The target is a head-tail connector protein, of the kind that helps join a bacteriophage's capsid to its tail. Its sequence is: MNMYIDYEFYSALGGEIPQDEFNKYAIRATKYIDYNTFNRIEEVTEEIKIATCEIADLIYKSNLEGNKEVQSESIGSHSVTYSTNNKTIEQKAYDILKMYLDSDLLYRGV

The binder is an antibody Fv, and the series of variants starts from this design: VH: QVQLVQSGAEVKKPGASVKVSCKASGYNFIKYATNWMRQAPGQGLEWMGWIYLYRNNAKYADKFQGRVTFTLDTSISTAYMELSRLRSDDTAVYYCARGGSNFTLLAYWGQGTLVTVSS VL: DVVMTQSPLSLPVTLGQPASISCRSSQSVVSFDGKNYLHWYLQKPGQSPQLLIYKASNRASGVPDRFSGSGSGTDFTLKISRVEAEDVGVYYCMQSLNLTFTFGQGTKLEIK

Predicted starting complex, target first:
Amino acid sequence: MNMYIDYEFYSALGGEIPQDEFNKYAIRATKYIDYNTFNRIEEVTEEIKIATCEIADLIYKSNLEGNKEVQSESIGSHSVTYSTNNKTIEQKAYDILKMYLDSDLLYRGV
Amino acid sequence: QVQLVQSGAEVKKPGASVKVSCKASGYNFIKYATNWMRQAPGQGLEWMGWIYLYRNNAKYADKFQGRVTFTLDTSISTAYMELSRLRSDDTAVYYCARGGSNFTLLAYWGQGTLVTVSS
Amino acid sequence: DVVMTQSPLSLPVTLGQPASISCRSSQSVVSFDGKNYLHWYLQKPGQSPQLLIYKASNRASGVPDRFSGSGSGTDFTLKISRVEAEDVGVYYCMQSLNLTFTFGQGTKLEIK
Repeated sequence: MNMYIDYEFYSALGGEIPQDEFNKYAIRATKYIDYNTFNRIEEVTEEIKIATCEIADLIYKSNLEGNKEVQSESIGSHSVTYSTNNKTIEQKAYDILKMYLDSDLLYRGV
Repeated sequence: QVQLVQSGAEVKKPGASVKVSCKASGYNFIKYATNWMRQAPGQGLEWMGWIYLYRNNAKYADKFQGRVTFTLDTSISTAYMELSRLRSDDTAVYYCARGGSNFTLLAYWGQGTLVTVSS
Repeated sequence: DVVMTQSPLSLPVTLGQPASISCRSSQSVVSFDGKNYLHWYLQKPGQSPQLLIYKASNRASGVPDRFSGSGSGTDFTLKISRVEAEDVGVYYCMQSLNLTFTFGQGTKLEIK
């Protein structure tokens, strides 16, 4: 399963990604979840679906803001793009996972 | 454990409004949607809609669009349903419910609130 | 709009005998994950509804194994292998596909 959500589910929750871009961000959100759960997900619960929607939105909004900042600052500076995208997005995405998923799925030890 | 405790029975006149509360405990309130249903005397269950904190979103069944409003008070883990311009056929038991693993199962129900609309 | 149609609407049953309730949806209730978003509830007299079966065939916690669900797509069945006095009430199917919920009309099970 490449995506934990489809456009109908995402749209029903009021998601704002255009339909023609949706799959791109839903796949990225799904991969982010799989990476941080160490591929432990065996059943896609509604919590996982909602987390996927929120992470997809997060990635999409960051990409729009990054594109604006890169265009407005591509003439003058690199530093704004790098610091904004990496740190804030990753922390926010992980906070979404902690809100919705059981700690057993997120446990990093052996 | 998961509990949903609703406000008490109400008697209203036609044209008035009613606001039913649903206090949640035993779970992370903001993680799950709160659904509202009603059941007229001797009739079946009817879904009215849900409210969820994600994007401050509420979805209303078409039949109730324009007359019902759902709200949340997250500081006290309470959902509210307000129905306006009451008619006699709004007499029903009103239920709130939450899902088991999440949203779609309606695994946990409140005890119901009887609203009687009579002149 | 998905319409859920139950049959029968009234089901008198002799204690100890099997019972079967049908639920048909106007559209498939299968999600992109391949699962059936069709659930069964029992409302005992004077009580709130309680979940019996979720996603067509899974028993909820504490539900006796004399209850079973089957079916897929648009046609679903709830079976009680041996009806007991505590099984009296109204049974509802409910679809939850795409976060819009529709109940069947209900089936009133009574002991003859």

The site is mostly helical. It combines hydrophobic target residues, including Phe9, Leu13, Ile50, Met99 and Tyr100, with the acidic Glu46, Glu47, Glu54 and Asp57 and the basic Lys49. Loops at the target's N-terminus and around Gly14 and Glu43 complete the surface.

Binder residues are labelled heavy or light, and numbering runs sequentially along each chain instead of following an antibody scheme. All structures here are computed, so every effect on binding is a prediction, not a measurement. Each step mutates the reference, the best design up to that point, and is compared with it.

## Step 1: light 33 and 35

Light p.Asp33Val with light p.Lys35Asn gives a predicted loss. In the reference, light Asp33 forms a salt bridge with target Lys49, while light Lys35 only grazes target Glu43. The mutations remove both charges, which plausibly weakens the electrostatic match. The variant cannot be placed reliably on the target, however, so its contacts are unknown.

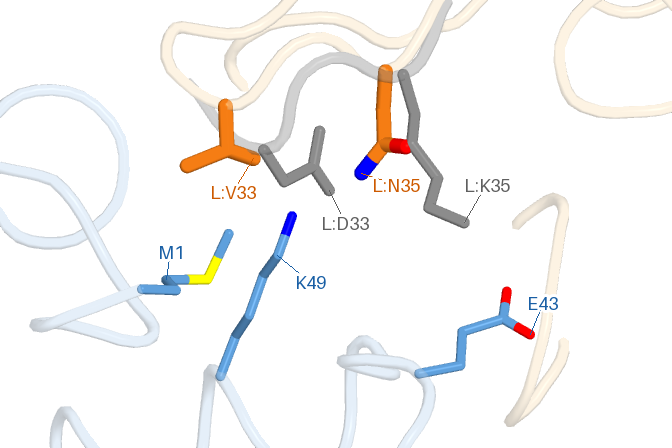
Light p.Asp33Val and p.Lys35Asn are overlaid on the reference pose near target Met1, Glu43 and Lys49, with old side chains gray, new ones orange and target residues blue. Only one of the repeated predictions is pictured each time, with dashes for its possible hydrogen bonds; the text follows the consensus of the predictions, so the two can differ.

## Step 2: light 33 and 98

The pair light p.Asp33Leu and light p.Asn98Ile ranks worse than the reference. Leucine cannot form the salt bridge to target Lys49, and an isoleucine side chain cannot replace the hydrogen bond from light Asn98 to target Glu8. Either loss could matter, and there is no dependable model of the complex to help distinguish them.

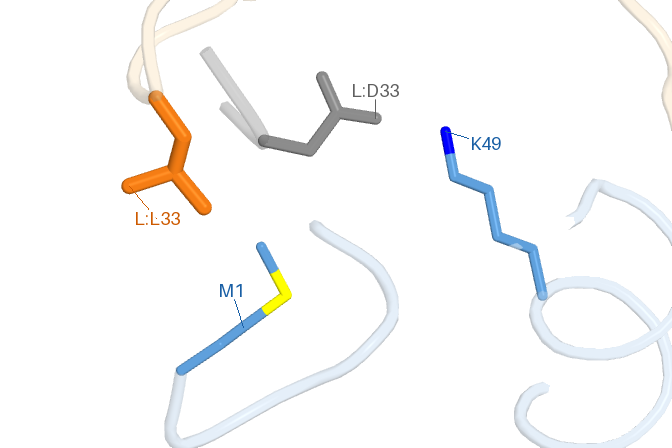
Light p.Asp33Leu is overlaid on the reference pose beside target Met1 and Lys49.

## Step 3: heavy 54 and 57

Combining heavy p.Tyr54Gly and heavy p.Asn57Ser is predicted to be deleterious. Heavy Tyr54 lies against target Leu13 and Glu54 and hydrogen-bonds to target Asp57, while heavy Asn57 bonds to the backbone of target Leu13. Shortening both side chains may remove too much contact at once, but the variant's binding mode is uncertain and the two effects cannot be separated.

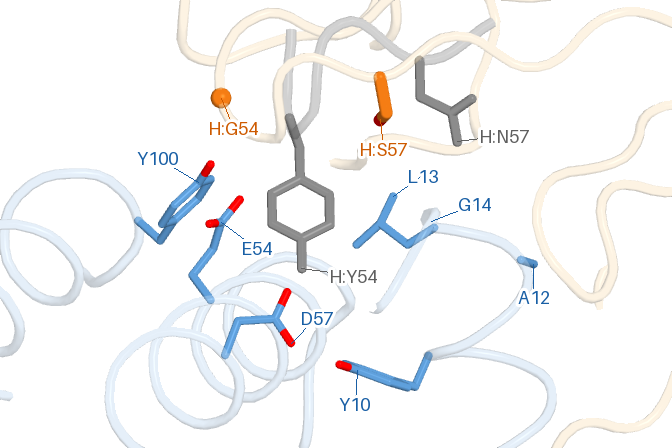
Heavy p.Tyr54Gly and p.Asn57Ser are shown with target Leu13, Gly14, Glu54 and Asp57.

## Step 4: heavy 50 and 54

With heavy p.Trp50Tyr and heavy p.Tyr54Arg, predicted affinity falls. Both original rings rest on target Leu13. Tyrosine offers less surface than tryptophan, and arginine, though it might suit the nearby acids, gives up an aromatic face. Poorer cover for the leucine is only a possible cause, since no reliable pose emerges. The starting design remains the reference.

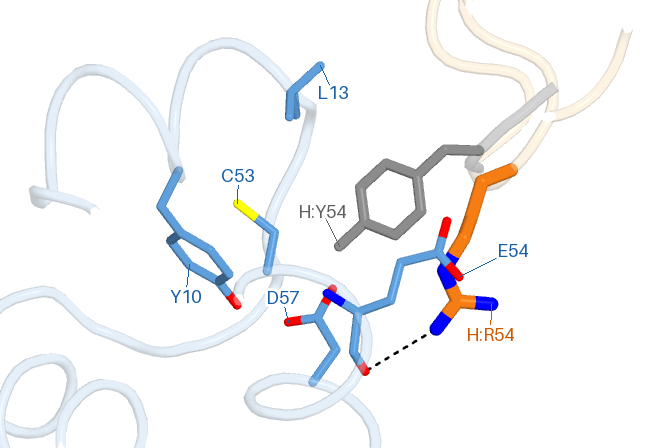
Heavy p.Tyr54Arg is shown with target Tyr10, Leu13, Cys53, Glu54 and Asp57.

## Step 5: heavy 103

Heavy p.Phe103Ile brings a large predicted gain and is carried forward. In CDR-H3, the phenylalanine sits against target Glu46 and Ile50. Isoleucine keeps the Ile50 contact and adds a hydrogen bond from its own backbone to Glu46. The same glutamate also gains bonds from heavy Ser101 and the backbone of heavy Asn102.

The smaller, branched side chain probably lets the loop settle around the carboxylate. That appears to outweigh losing the bond from light Asn98 to target Glu8 and the packing of heavy Lys31 on target Glu47.

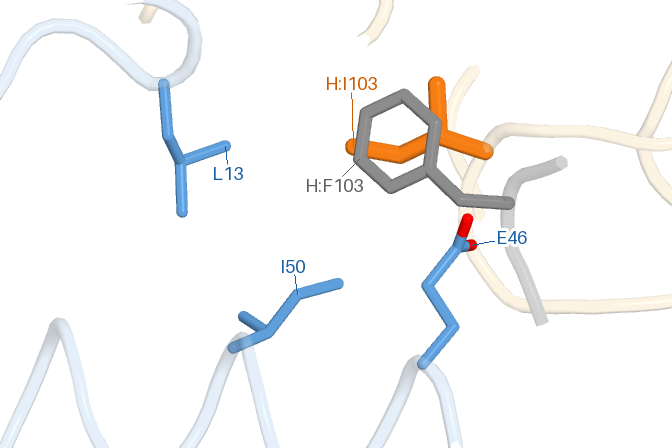
Heavy p.Phe103Ile is shown with target Leu13, Glu46 and Ile50.

## Step 6: heavy 52 and 103

Together, heavy p.Tyr52Phe and heavy p.Ile103Phe rank far worse. Heavy Phe52 still contacts target Ile50 but lacks the hydroxyl that bonds to target Tyr100. The restored heavy Phe103 touches target Leu13, Glu46 and Ile50, yet the hydrogen bonds from heavy residues 101 to 103 to Glu46 disappear. Because this undoes step 5, heavy 103 is the likelier cause: broader contact by the ring seems a poor trade for that polar network.

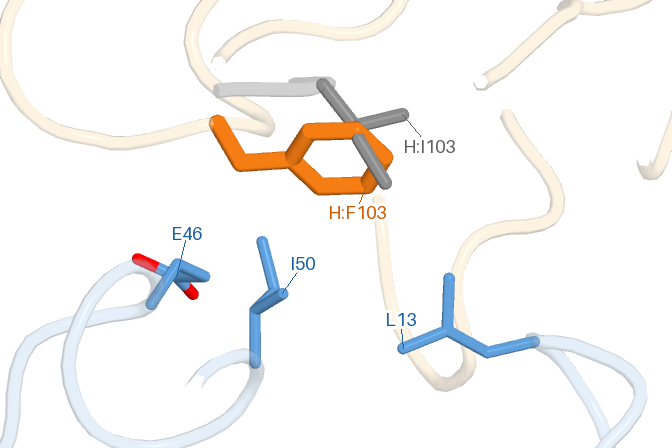
Heavy p.Ile103Phe appears beside target Leu13, Glu46 and Ile50.

## Step 7: heavy 57 and 102

Heavy p.Asn57Val plus heavy p.Asn102Pro is predicted to be beneficial, and both enter the reference. Heavy Asn57 by now only brushes target Leu13 and Gly14, whereas valine makes a hydrophobic contact with the leucine. Heavy Pro102 gives up the asparagine's hydrogen bonds to target Glu46 and Glu47 but fits against both residues and Ile50. Heavy Arg55 also loses a bond to the backbone of target Gly14. Better packing and a stiffer CDR-H3 may repay these losses, though neither mutation is tested alone.

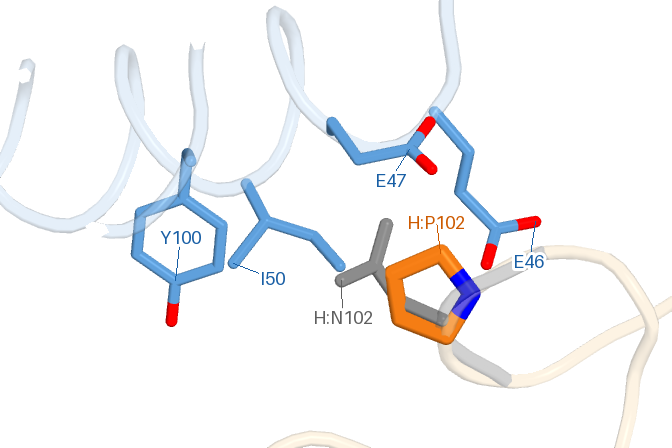
Heavy p.Asn102Pro is shown with target Glu46, Glu47, Ile50 and Tyr100.

## Step 8: light 33 and 35

Pairing light p.Asp33Tyr with light p.Lys35Asn is predicted to be harmful. The reference has salt bridges from light Asp33 to target Lys49 and from light Lys35 to target Glu43. In their place, the tyrosine spreads over target Met1, Tyr4, Val44 and Lys49, and the asparagine bonds to the Val44 backbone. Light Freedom of charge pairing aside, light Phe32 also loses touch with target Ile5. The new neutral contacts apparently do not make up for the charge pairs.

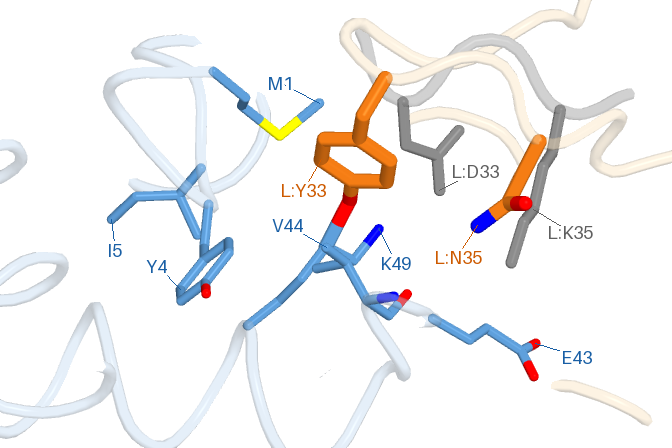
Light p.Asp33Tyr and p.Lys35Asn are shown with target Met1, Tyr4, Glu43, Val44 and Lys49.

## Step 9: heavy 31 and 102

Heavy p.Lys31Met and heavy p.Pro102Tyr together produce a predicted loss. Heavy Lys31 scarcely reaches target Met99, while methionine packs against both Met99 and Tyr100. Heavy Tyr102 keeps contact with target Glu47 and Ile50 and reaches Tyr100, but leaves Glu46. Losing that contact or the proline's rigidity may be the cost, although the contacts give no clear answer.

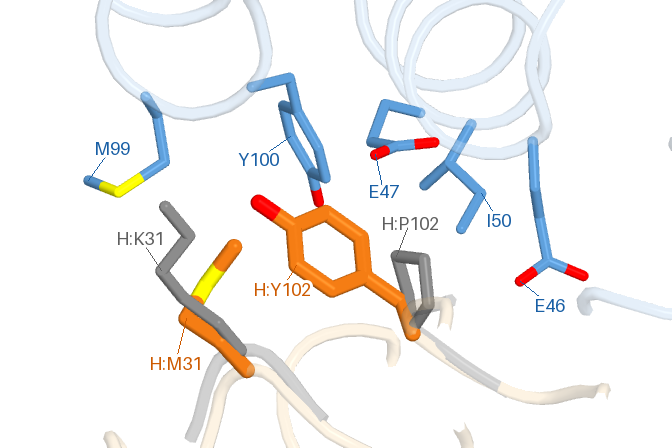
Heavy p.Pro102Tyr and p.Lys31Met are shown with target Glu46, Glu47, Ile50, Met99 and Tyr100.

## Step 10: heavy 105 and light 37

With heavy p.Leu105Asp and light p.Tyr37Glu, predicted affinity rises, and this variant becomes the reference. Heavy 105 has no stable contact with the target before or after. Light Tyr37 hydrogen-bonds to target Lys49, which the glutamate only skims. Elsewhere, heavy Lys31 and Tyr52 gain hydrogen bonds to target Tyr100, while heavy Ser101 loses its bond to target Glu46. The mutated residues' own contacts do not explain the gain; a small shift in docking or longer-range attraction to target Lys49 might.

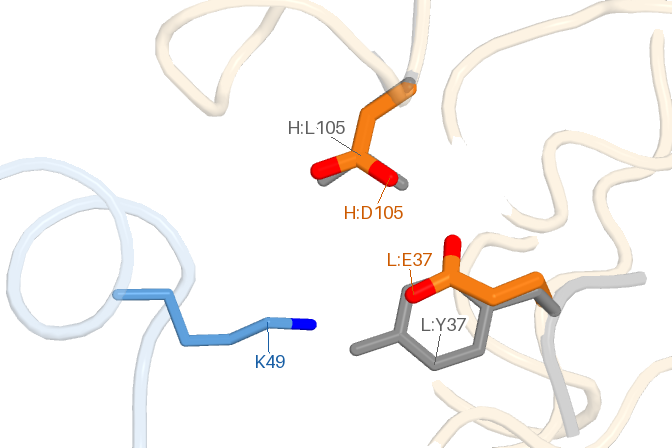
Light p.Tyr37Glu and heavy p.Leu105Asp are shown with target Lys49.

## Step 11: light 33

On its own, light p.Asp33Phe causes a large predicted loss. The aspartate touches target Val44 and forms the salt bridge with Lys49. Phenylalanine touches both and extends to target Met1, Met3, Tyr4 and Ile5, but cannot pair with the charge. Across the interface, heavy Lys31 loses its hydrogen bonds to target Met99 and Tyr100, and heavy Tyr54 parts from Met99. The missing salt bridge is a likely cause, consistent with steps 1, 2 and 8, and the bulky ring may also displace the binder.

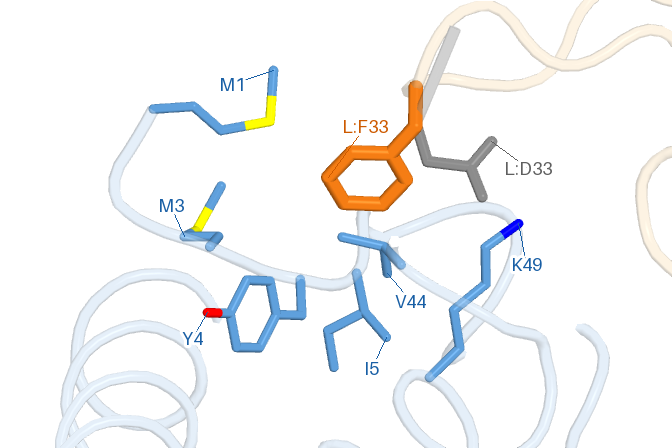
Light p.Asp33Phe appears among target Met1, Met3, Tyr4, Ile5, Val44 and Lys49.

## Step 12: heavy 55

The variant carrying heavy p.Arg55Pro ranks worse. This CDR-H2 arginine forms salt bridges with target Glu54 and Asp57 and bonds to the backbone of target Leu13. Proline retains only a marginal contact with the leucine. Heavy Tyr54 picks up target Leu13 and Cys53, but heavy Lys31 and Tyr52 lose contacts. Leaving the acidic patch without its positive partner probably accounts for the loss, and proline may also distort the loop.

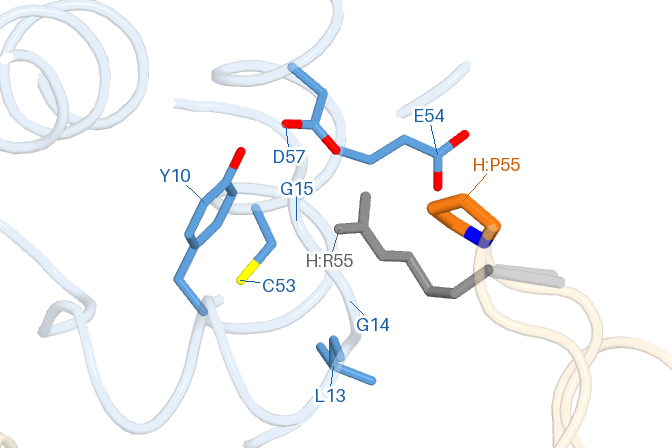
Heavy p.Arg55Pro is shown with target Leu13, Cys53, Glu54 and Asp57.

## Step 13: heavy 52

Heavy p.Tyr52Phe alone is predicted to be neutral, so the reference stands. The ring stays on target Leu13 and Ile50 while the hydrogen bond to target Tyr100 goes. Packing of heavy Arg55 on target Leu13 and of light Asp33 on target Lys49 also lapses. The hydroxyl seems dispensable, which supports attributing the loss in step 6 to heavy Phe103.

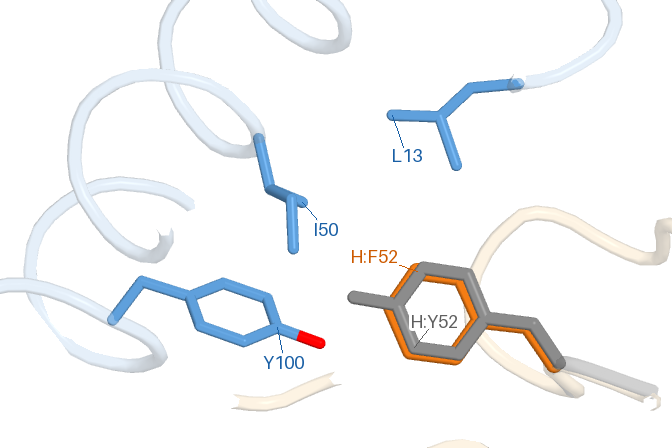
Heavy p.Tyr52Phe appears beside target Leu13, Ile50 and Tyr100.

## Step 14: heavy 54

Heavy p.Tyr54Gly ranks about the same as the reference and is not carried forward. The tyrosine lies against target Glu54, Met99 and Tyr100, whereas glycine hardly reaches the target, and heavy Lys31 loses its hydrogen bonds to Met99 and Tyr100. The contacts do not explain why this is tolerated. The loss in step 3 may therefore reflect heavy p.Asn57Ser, or the different contacts that heavy Tyr54 makes in the starting design.

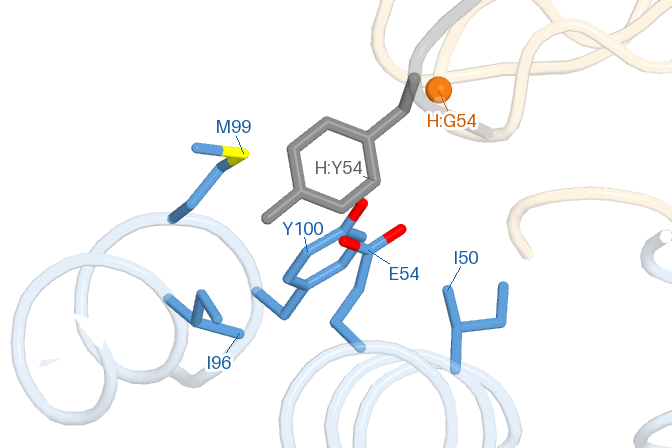
Heavy p.Tyr54Gly is shown with target Ile50, Glu54, Ile96, Met99 and Tyr100.

## The resulting design and what the target wants

The best design overall is the variant from step 10: VH: QVQLVQSGAEVKKPGASVKVSCKASGYNFIKYATNWMRQAPGQGLEWMGWIYLYRNVAKYADKFQGRVTFTLDTSISTAYMELSRLRSDDTAVYYCARGGSPITDLAYWGQGTLVTVSS VL: DVVMTQSPLSLPVTLGQPASISCRSSQSVVSFDGKNELHWYLQKPGQSPQLLIYKASNRASGVPDRFSGSGSGTDFTLKISRVEAEDVGVYYCMQSLNLTFTFGQGTKLEIK

It ranks far better than the start and carries heavy p.Asn57Val, p.Asn102Pro, p.Phe103Ile and p.Leu105Asp, together with light p.Tyr37Glu. Its interface is modelled with confidence.

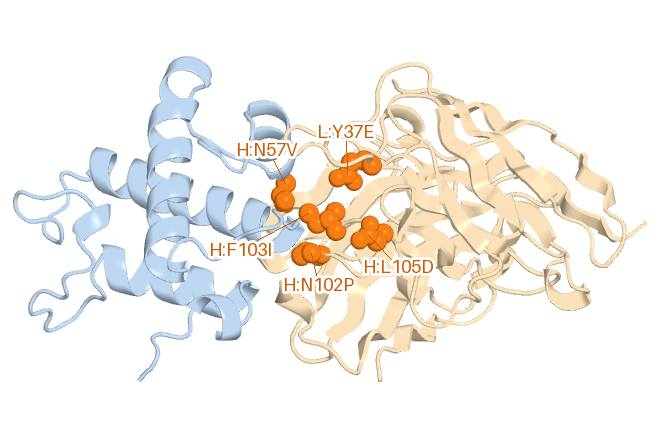
The whole final complex is shown with the target pale blue, the binder pale orange and side chains that differ from the start as orange spheres.

The predictions favor a CDR-H3 that fits closely around target Glu46 and Ile50. The clearest preference is for a compact, branched isoleucine at heavy 103, with heavy Pro102 packing alongside and heavy Thr104 hydrogen-bonding to the glutamate. They also favor matched charges on either side: light Asp33 against target Lys49, heavy Arg55 against target Glu54 and Asp57 and, less certainly, light Lys35 against target Glu43.

In the favored model, target Leu13 is covered by an aromatic ring at heavy 52, heavy Val57 and light Leu99, while light Phe32 lies on the target's N-terminal loop. Heavy Val57 and Pro102 are supported only as a pair, as are heavy Asp105 and light Glu37. The hydroxyl of heavy Tyr52 and the side chain of heavy Tyr54 each look open to change. The predictions argue against aromatic bulk at heavy 103, and possibly at heavy 102, and against trading the salt bridges for more hydrophobic contact.